User: The target is an SCP2 domain-containing protein from Myxococcota.

Target sequence: MPDPKTDFEKNLPEKISSDPDNAKSIDAVFLFKISGDEGGTWTVNCKDDPGVKEGESGDPDCTLELTSEDWQTISDNPSSAMQLYFQGKLKVSGDAMKATKLQQLLG

Starting nanobody, numbered sequentially along the chain: QVQLVESGGGLVQPGGRLRLSCAASGFTFSGFIMQWYRQSPGTERELVAAINEDGSKTDYGDSVKGRFTISRDNAKTTVYLEMNSLKPEDTATYYCSAGLLWLQYWGRGTQVTVSS

Predicted structure:
Amino acid sequence: MPDPKTDFEKNLPEKISSDPDNAKSIDAVFLFKISGDEGGTWTVNCKDDPGVKEGESGDPDCTLELTSEDWQTISDNPSSAMQLYFQGKLKVSGDAMKATKLQQLLG
Amino acid sequence: QVQLVESGGGLVQPGGRLRLSCAASGFTFSGFIMQWYRQSPGTERELVAAINEDGSKTDYGDSVKGRFTISRDNAKTTVYLEMNSLKPEDTATYYCSAGLLWLQYWGRGTQVTVSS
Repeated sequence: MPDPKTDFEKNLPEKISSDPDNAKSIDAVFLFKISGDEGGTWTVNCKDDPGVKEGESGDPDCTLELTSEDWQTISDNPSSAMQLYFQGKLKVSGDAMKATKLQQLLG
Repeated sequence: QVQLVESGGGLVQPGGRLRLSCAASGFTFSGFIMQWYRQSPGTERELVAAINEDGSKTDYGDSVKGRFTISRDNAKTTVYLEMNSLKPEDTATYYCSAGLLWLQYWGRGTQVTVSS
């Protein structure tokens, strides 16, 4: 069962490092704010310095906010994201069109 | 629940034009970024065009910029791809996609073949 800390501190950094050019093709910086148990704040750089850093760094092109519970729900059942988004539990600010390119790493 | 049904594909000569349609149902269409992807055998799917929720912002892959136009009609819950000056390299299965962040919902695809 993936939790946000494992995903952002292990799985996603490994995915990015295995194919940095794939990550750079996204050409954006993302800020994830995950609240609750095993949550945290992470900056996912898909631009000049591909990788994941803890905390907020740089000027993110897109910021995503949700709970750790909802992150795990989406990971287990991606179709649940639609309902969560329209319920206001999955919040997006900035350039949401850039976020669709994250499927190259998260999908 | 989510359904995306592409149509309008077919066989066309180089330099020709086609208009693809994607009829959507099962979700609040106006809340989603809509996209077209394409894929040739042995390759990865590539983004062709994207359009935001109200149609005010679009994006295109480098190889189709200036030749293809994405549009949407939220009242008809339909997204379109107008393809002009078609080339053999545009031959692919074209997929409609509804984007919610990094998550995507896919149609079954429609075949476009550009050959003399």

Expert: Every structure and outcome here reflects how a prediction model sees the interface, and none is a laboratory measurement.

User: What does Leu101Trp do in the nanobody's CDR3?

Expert: This mutant ranks worse than the starting sequence. Leu101 rests against the target's Leu64, Leu90 and Val92 and shares a backbone hydrogen bond with target Thr100. With tryptophan, the binder has no reliable modelled placement. The double ring may be too bulky for this hydrophobic site.

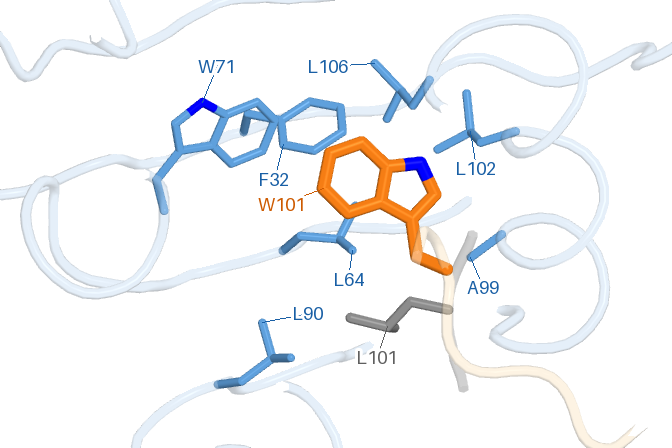
Leu101Trp overlaid on the parent's pose near target Leu64, Leu90 and Leu102, with the old side chain gray, the new one orange and target residues blue. The close-ups each come from a single predicted structure, whose polar contacts are dashed; the text follows the consensus of the predictions, so the two can differ.

User: What about Phe32Leu in CDR1?

Expert: Predicted binding is stronger, and this mutant becomes the parent sequence. The binder's Phe32 touches Met82 and Phe86 on a target helix; leucine keeps both and adds Tyr85. A smaller, more flexible hydrophobic side chain may settle more easily among the three.

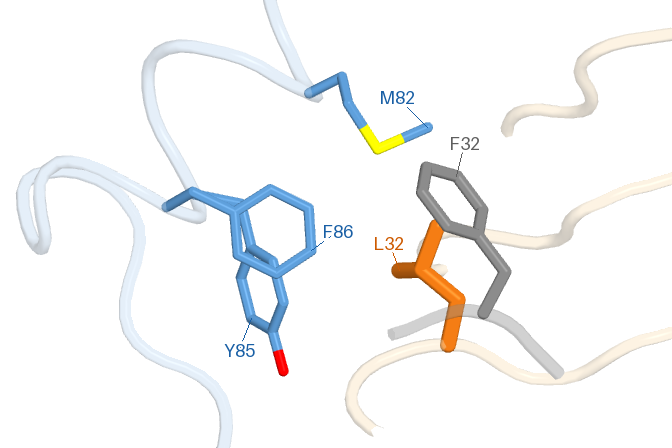
Phe32Leu beside target Met82, Tyr85 and Phe86.

User: And Leu101Trp on this new parent?

Expert: It ranks far worse. Leucine's packing against target Leu64, Leu90 and Val92 again gives way to an uncertain binding mode, so the CDR1 mutation does not appear to make room for tryptophan.

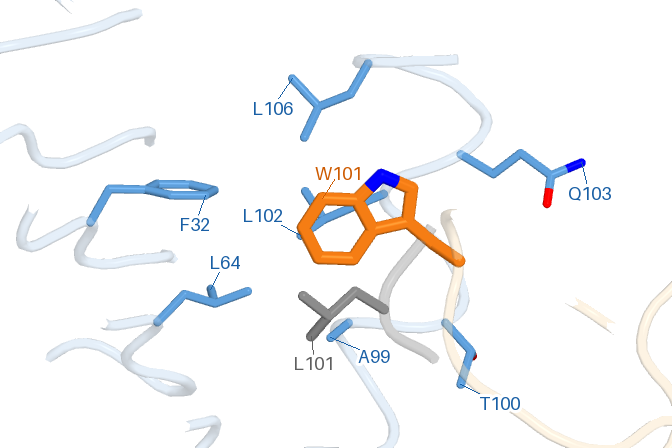
Leu101Trp near target Leu64, Ala99 and Leu102.

User: How does Leu100Met, next door in CDR3, fare?

Expert: The mutant is a poorer predicted binder. Leu100 lies against target Ala81, Met82 and Tyr85, while methionine yields no trustworthy arrangement to compare. Both are hydrophobic, so leucine's compact, branched shape probably matters too.

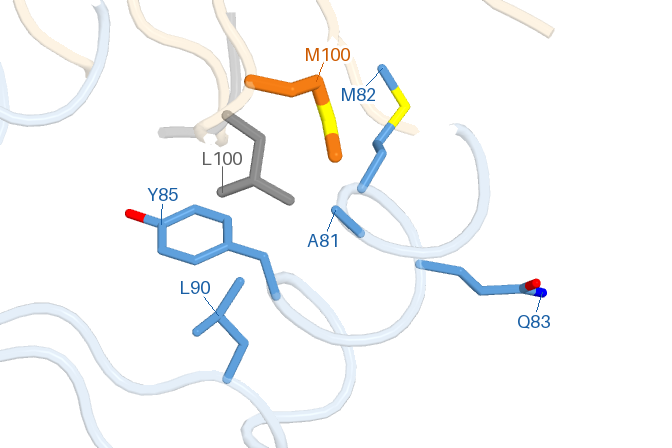
Leu100Met near target Ala81, Met82 and Tyr85.

User: What happens with Leu32Tyr?

Expert: It is predicted to be deleterious. Leu32 meets target Met82, Tyr85 and Phe86, but with tyrosine the complex is not modelled with confidence. Its added length and polar hydroxyl may suit this nonpolar patch poorly.

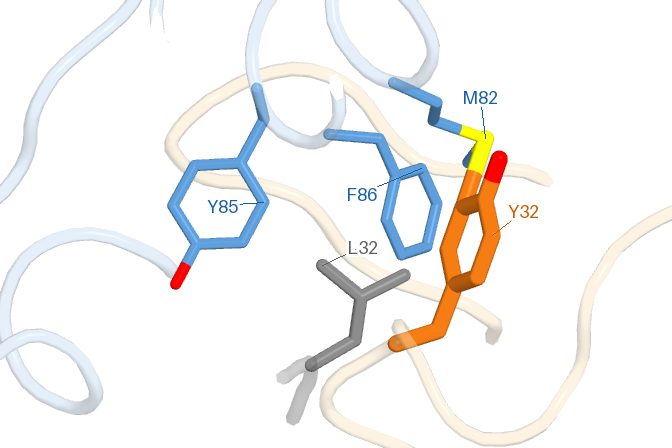
Leu32Tyr beside target Met82, Tyr85 and Phe86.

User: Does Thr28Ser in CDR1 change anything?

Expert: It is predicted to be neutral, so the parent keeps Thr28. Both residues touch target Phe86, which suggests that threonine's extra methyl group contributes little.

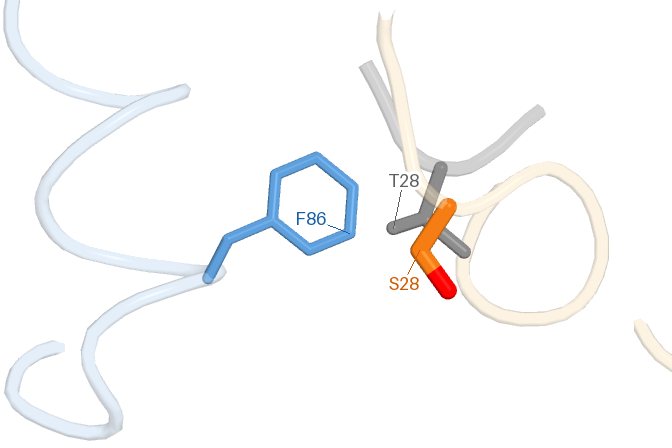
Thr28Ser next to target Phe86.

User: What about Ile33Val, also in CDR1?

Expert: This one ranks better and is carried forward. Valine keeps isoleucine's contacts with target Ala96, Met97 and Thr100, and the binder's framework Tyr37 gains a hydrogen bond to target Gln103. Removing one carbon may let the surfaces seat a little differently, allowing that bond to form.

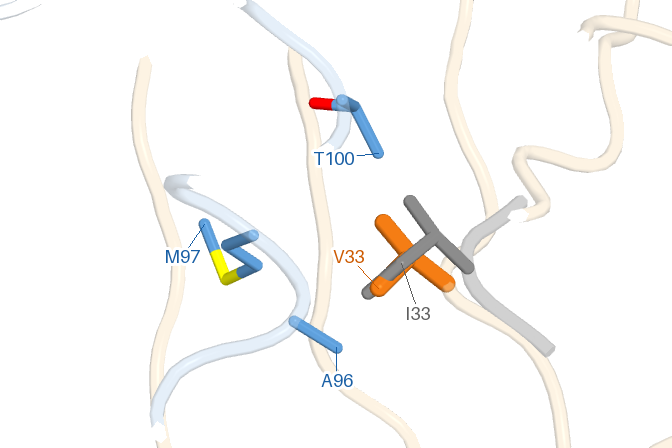
Ile33Val against target Ala96, Met97 and Thr100.

User: With Val33 in place, how does Leu32Tyr do?

Expert: Predicted binding is weaker than the parent's. Tyrosine touches target Met82 and Tyr85, but both it and the binder's Thr28 lose contact with target Phe86. Binder Leu101 recovers the backbone hydrogen bond to target Thr100 seen in the starting design, apparently without making up for the altered CDR1 fit.

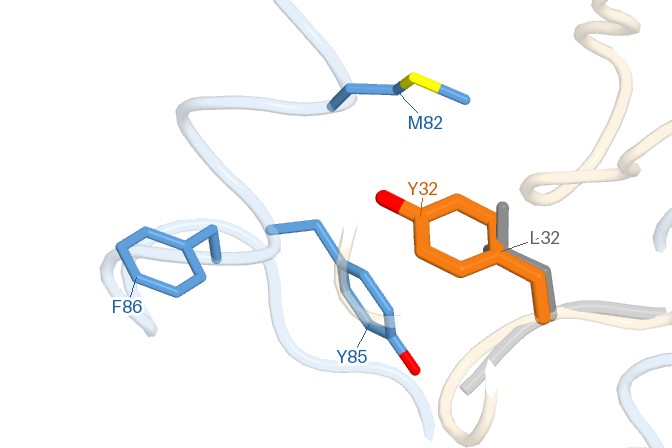
Leu32Tyr in the Val33 background, with target Met82, Tyr85 and Phe86.

User: What does Leu101Phe do?

Expert: It is predicted to stabilize the complex, and the mutant becomes the parent sequence. Leucine reaches target Leu64, Leu90 and Val92. Phenylalanine keeps Leu64 and Val92, adds the target's Phe32, Cys62, Thr63, Ala99 and Leu102, and makes the backbone hydrogen bond with target Thr100. A single flat ring seems to fill a pocket that leucine underfills and tryptophan overcrowds.

Its neighbours adjust as well. Binder Leu100 picks up target Leu90, and binder Tyr105 hydrogen bonds to the backbone of target Pro78. Meanwhile, binder Leu32 lets go of target Phe86, and binder Trp102 loses the target's Phe32 and Gln103.

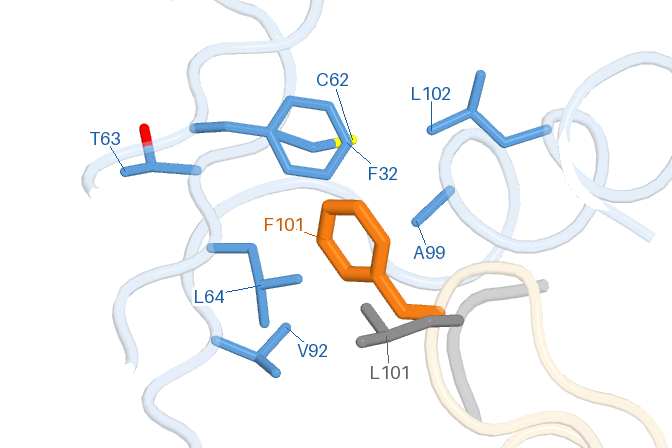
Leu101Phe among target Phe32, Cys62, Thr63, Leu64, Val92, Ala99 and Leu102.

User: And Leu32Gly?

Expert: That mutant is a much poorer predicted binder. Leucine covers target Met82 and Tyr85, whereas glycine holds no lasting contact. The binder's Val2 and Phe27 also come away from Met82, and its Tyr37 loses the bond to target Gln103, although binder Trp102 touches Gln103 again. A side chain at position 32 probably supports the surrounding interface as well as supplying its own packing.

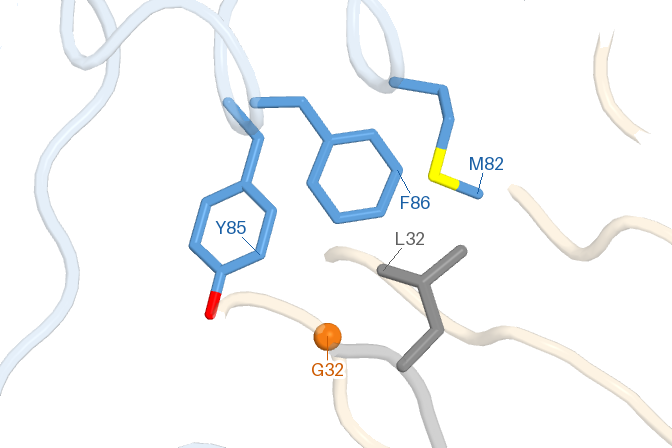
Leu32Gly near target Met82, Tyr85 and Phe86.

User: How does Thr28Ser behave now that the parent has Val33 and Phe101?

Expert: It ranks about the same and is not adopted. Serine preserves threonine's contact with target Phe86, so the methyl group still looks dispensable.

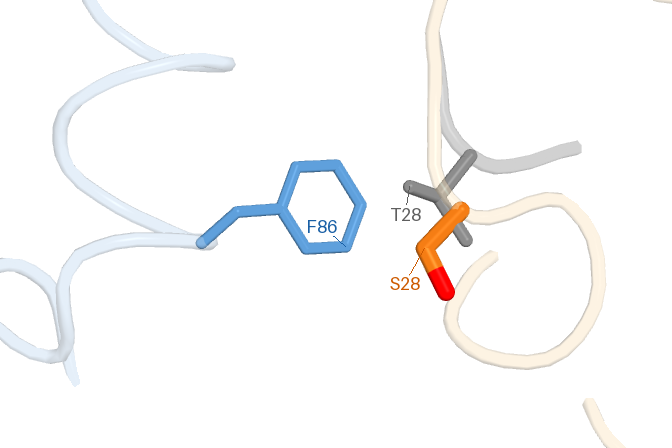
Thr28Ser in the Val33/Phe101 background, next to target Phe86.

User: What about the double mutant Thr28Pro/Leu32Phe?

Expert: The pair is predicted to be beneficial, and both mutations enter the parent sequence. Proline touches target Phe86 as threonine does, and the restored phenylalanine meets target Met82 and Tyr85 as leucine does. Binder Tyr105 shifts its hydrogen bond from the backbone of target Pro78 to that of Ser79.

These similar contacts do not explain the gain. Proline might stiffen CDR1, or phenylalanine might suit the remodelled interface, but neither mutation is tested alone in this background, so neither can take the credit.

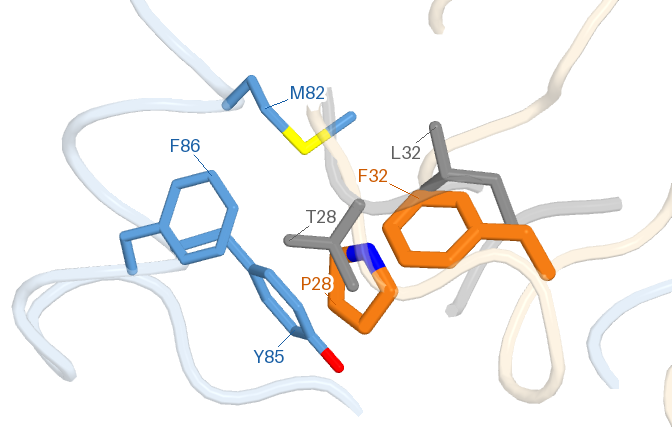
Thr28Pro/Leu32Phe beside target Met82, Tyr85 and Phe86.

User: What is the effect of Leu100Asp?

Expert: It is predicted to destabilize the complex severely. Leu100 nestles among target Ala81, Met82, Tyr85 and Leu90, and the aspartate mutant has no dependable pose. Burying a negative charge among these largely nonpolar groups is likely to be costly.

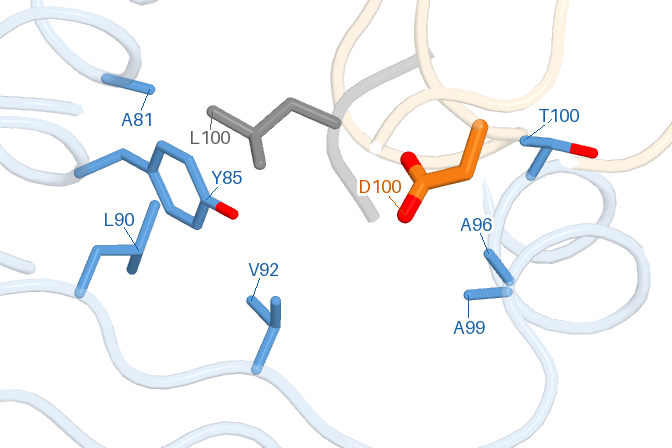
Leu100Asp overlaid on the parent's pose near target Ala81, Tyr85 and Leu90.

User: And Phe101Gln?

Expert: Predicted binding is far weaker. In the current parent, Phe101 fills the pocket around target Leu64, Val92 and Leu102, reaching Phe30 as well. With glutamine, the binder's position becomes uncertain. A polar amide probably cannot replace the ring's broad hydrophobic surface.

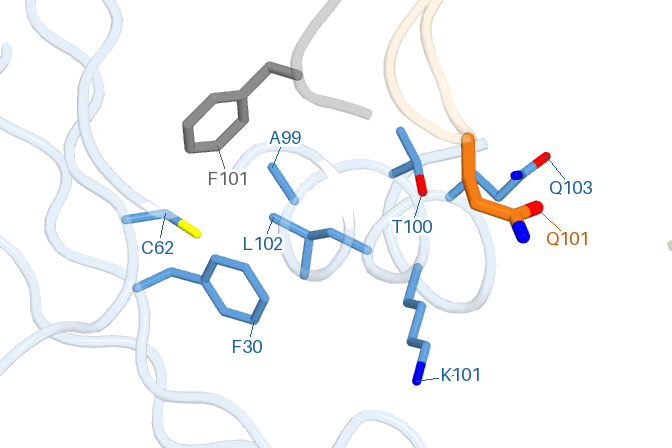
Phe101Gln overlaid on the parent's pose near target Phe30, Cys62, Ala99 and Leu102.

User: What does Ile51Val do in CDR2?

Expert: The ranking is essentially unchanged, and the parent retains Ile51. Either side chain only grazes target Met97, so there seems to be little to gain or lose by trimming it.

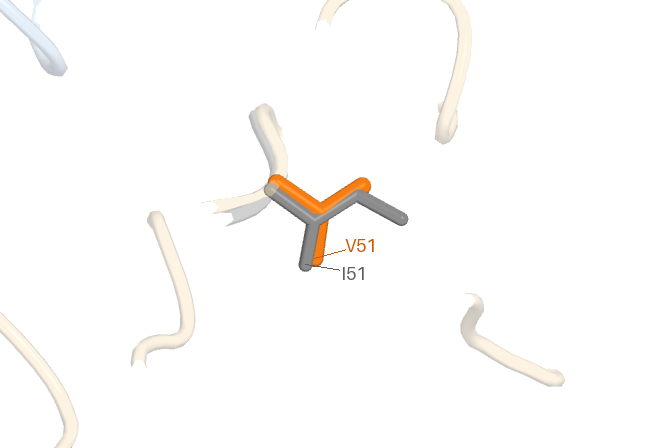
Ile51Val, with no target residue close enough to be drawn.

User: How about Phe101Ile?

Expert: This mutant ranks far worse. Isoleucine touches only target Leu64, Leu90 and Val92, giving up the ring's contacts with the target's Phe30, Phe32, Cys62, Thr63, Ala99 and Leu102, along with the backbone bond to Thr100. Binder Leu100, Leu103 and Tyr105 also lose their packing on target Leu90, Ile74 and Ser79, respectively. Hydrophobicity alone appears insufficient: the side chain needs the right reach and shape.

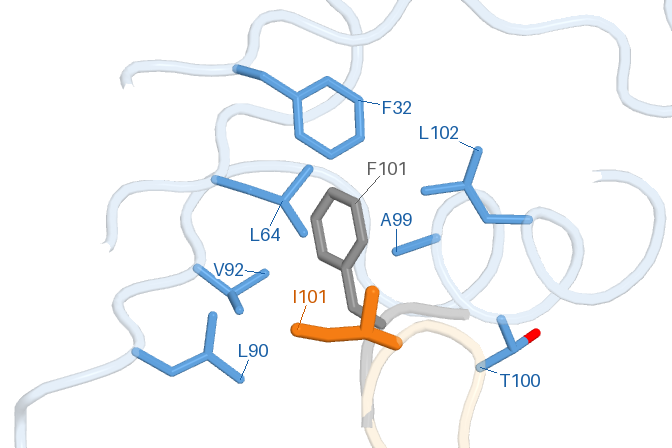
Phe101Ile among target Phe32, Leu64, Leu90, Val92 and Leu102.

User: Which design comes out best overall?

Expert: The best is Thr28Pro/Ile33Val/Leu101Phe, with position 32 back at its original phenylalanine. It ranks far better than the starting nanobody, and its interface is predicted with confidence.

Final sequence: QVQLVESGGGLVQPGGRLRLSCAASGFPFSGFVMQWYRQSPGTERELVAAINEDGSKTDYGDSVKGRFTISRDNAKTTVYLEMNSLKPEDTATYYCSAGLFWLQYWGRGTQVTVSS

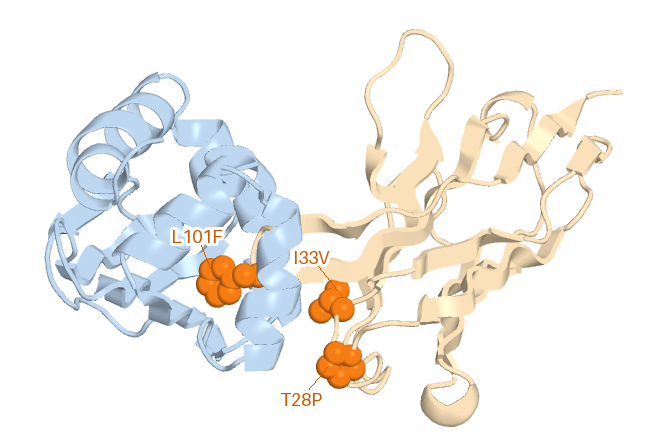
The whole final complex, with the target pale blue, the binder pale orange and the side chains that differ from the start as orange spheres.

User: What does this target want from a binder?

Expert: The predictions favor a closely fitted hydrophobic CDR3. At binder position 101 they prefer phenylalanine, set among target Phe30, Phe32, Leu64, Val92 and Leu102 and backbone-bonded to Thr100. At position 100 they prefer leucine, against target Ala81, Met82, Tyr85 and Leu90. Binder Trp102 and Leu103 extend this surface toward target Trp71, Leu106, Ile74 and Pro78, though neither is varied.

In CDR1, they favor leucine or phenylalanine at 32 over target Met82 and Tyr85, and valine rather than isoleucine at 33. Position 28 accepts threonine or serine beside target Phe86, and proline is favored in combination with binder Phe32.

Polar contacts border this core, though they are not tested directly. Binder Tyr37 bonds to target Gln103, binder Lys57 forms a salt bridge with target Asp95, and binder Tyr105 bonds to the target backbone at Ser79 and Met82.

The predictions disfavor tryptophan, isoleucine or glutamine at binder position 101, methionine or especially aspartate at 100, and tyrosine or especially glycine at 32.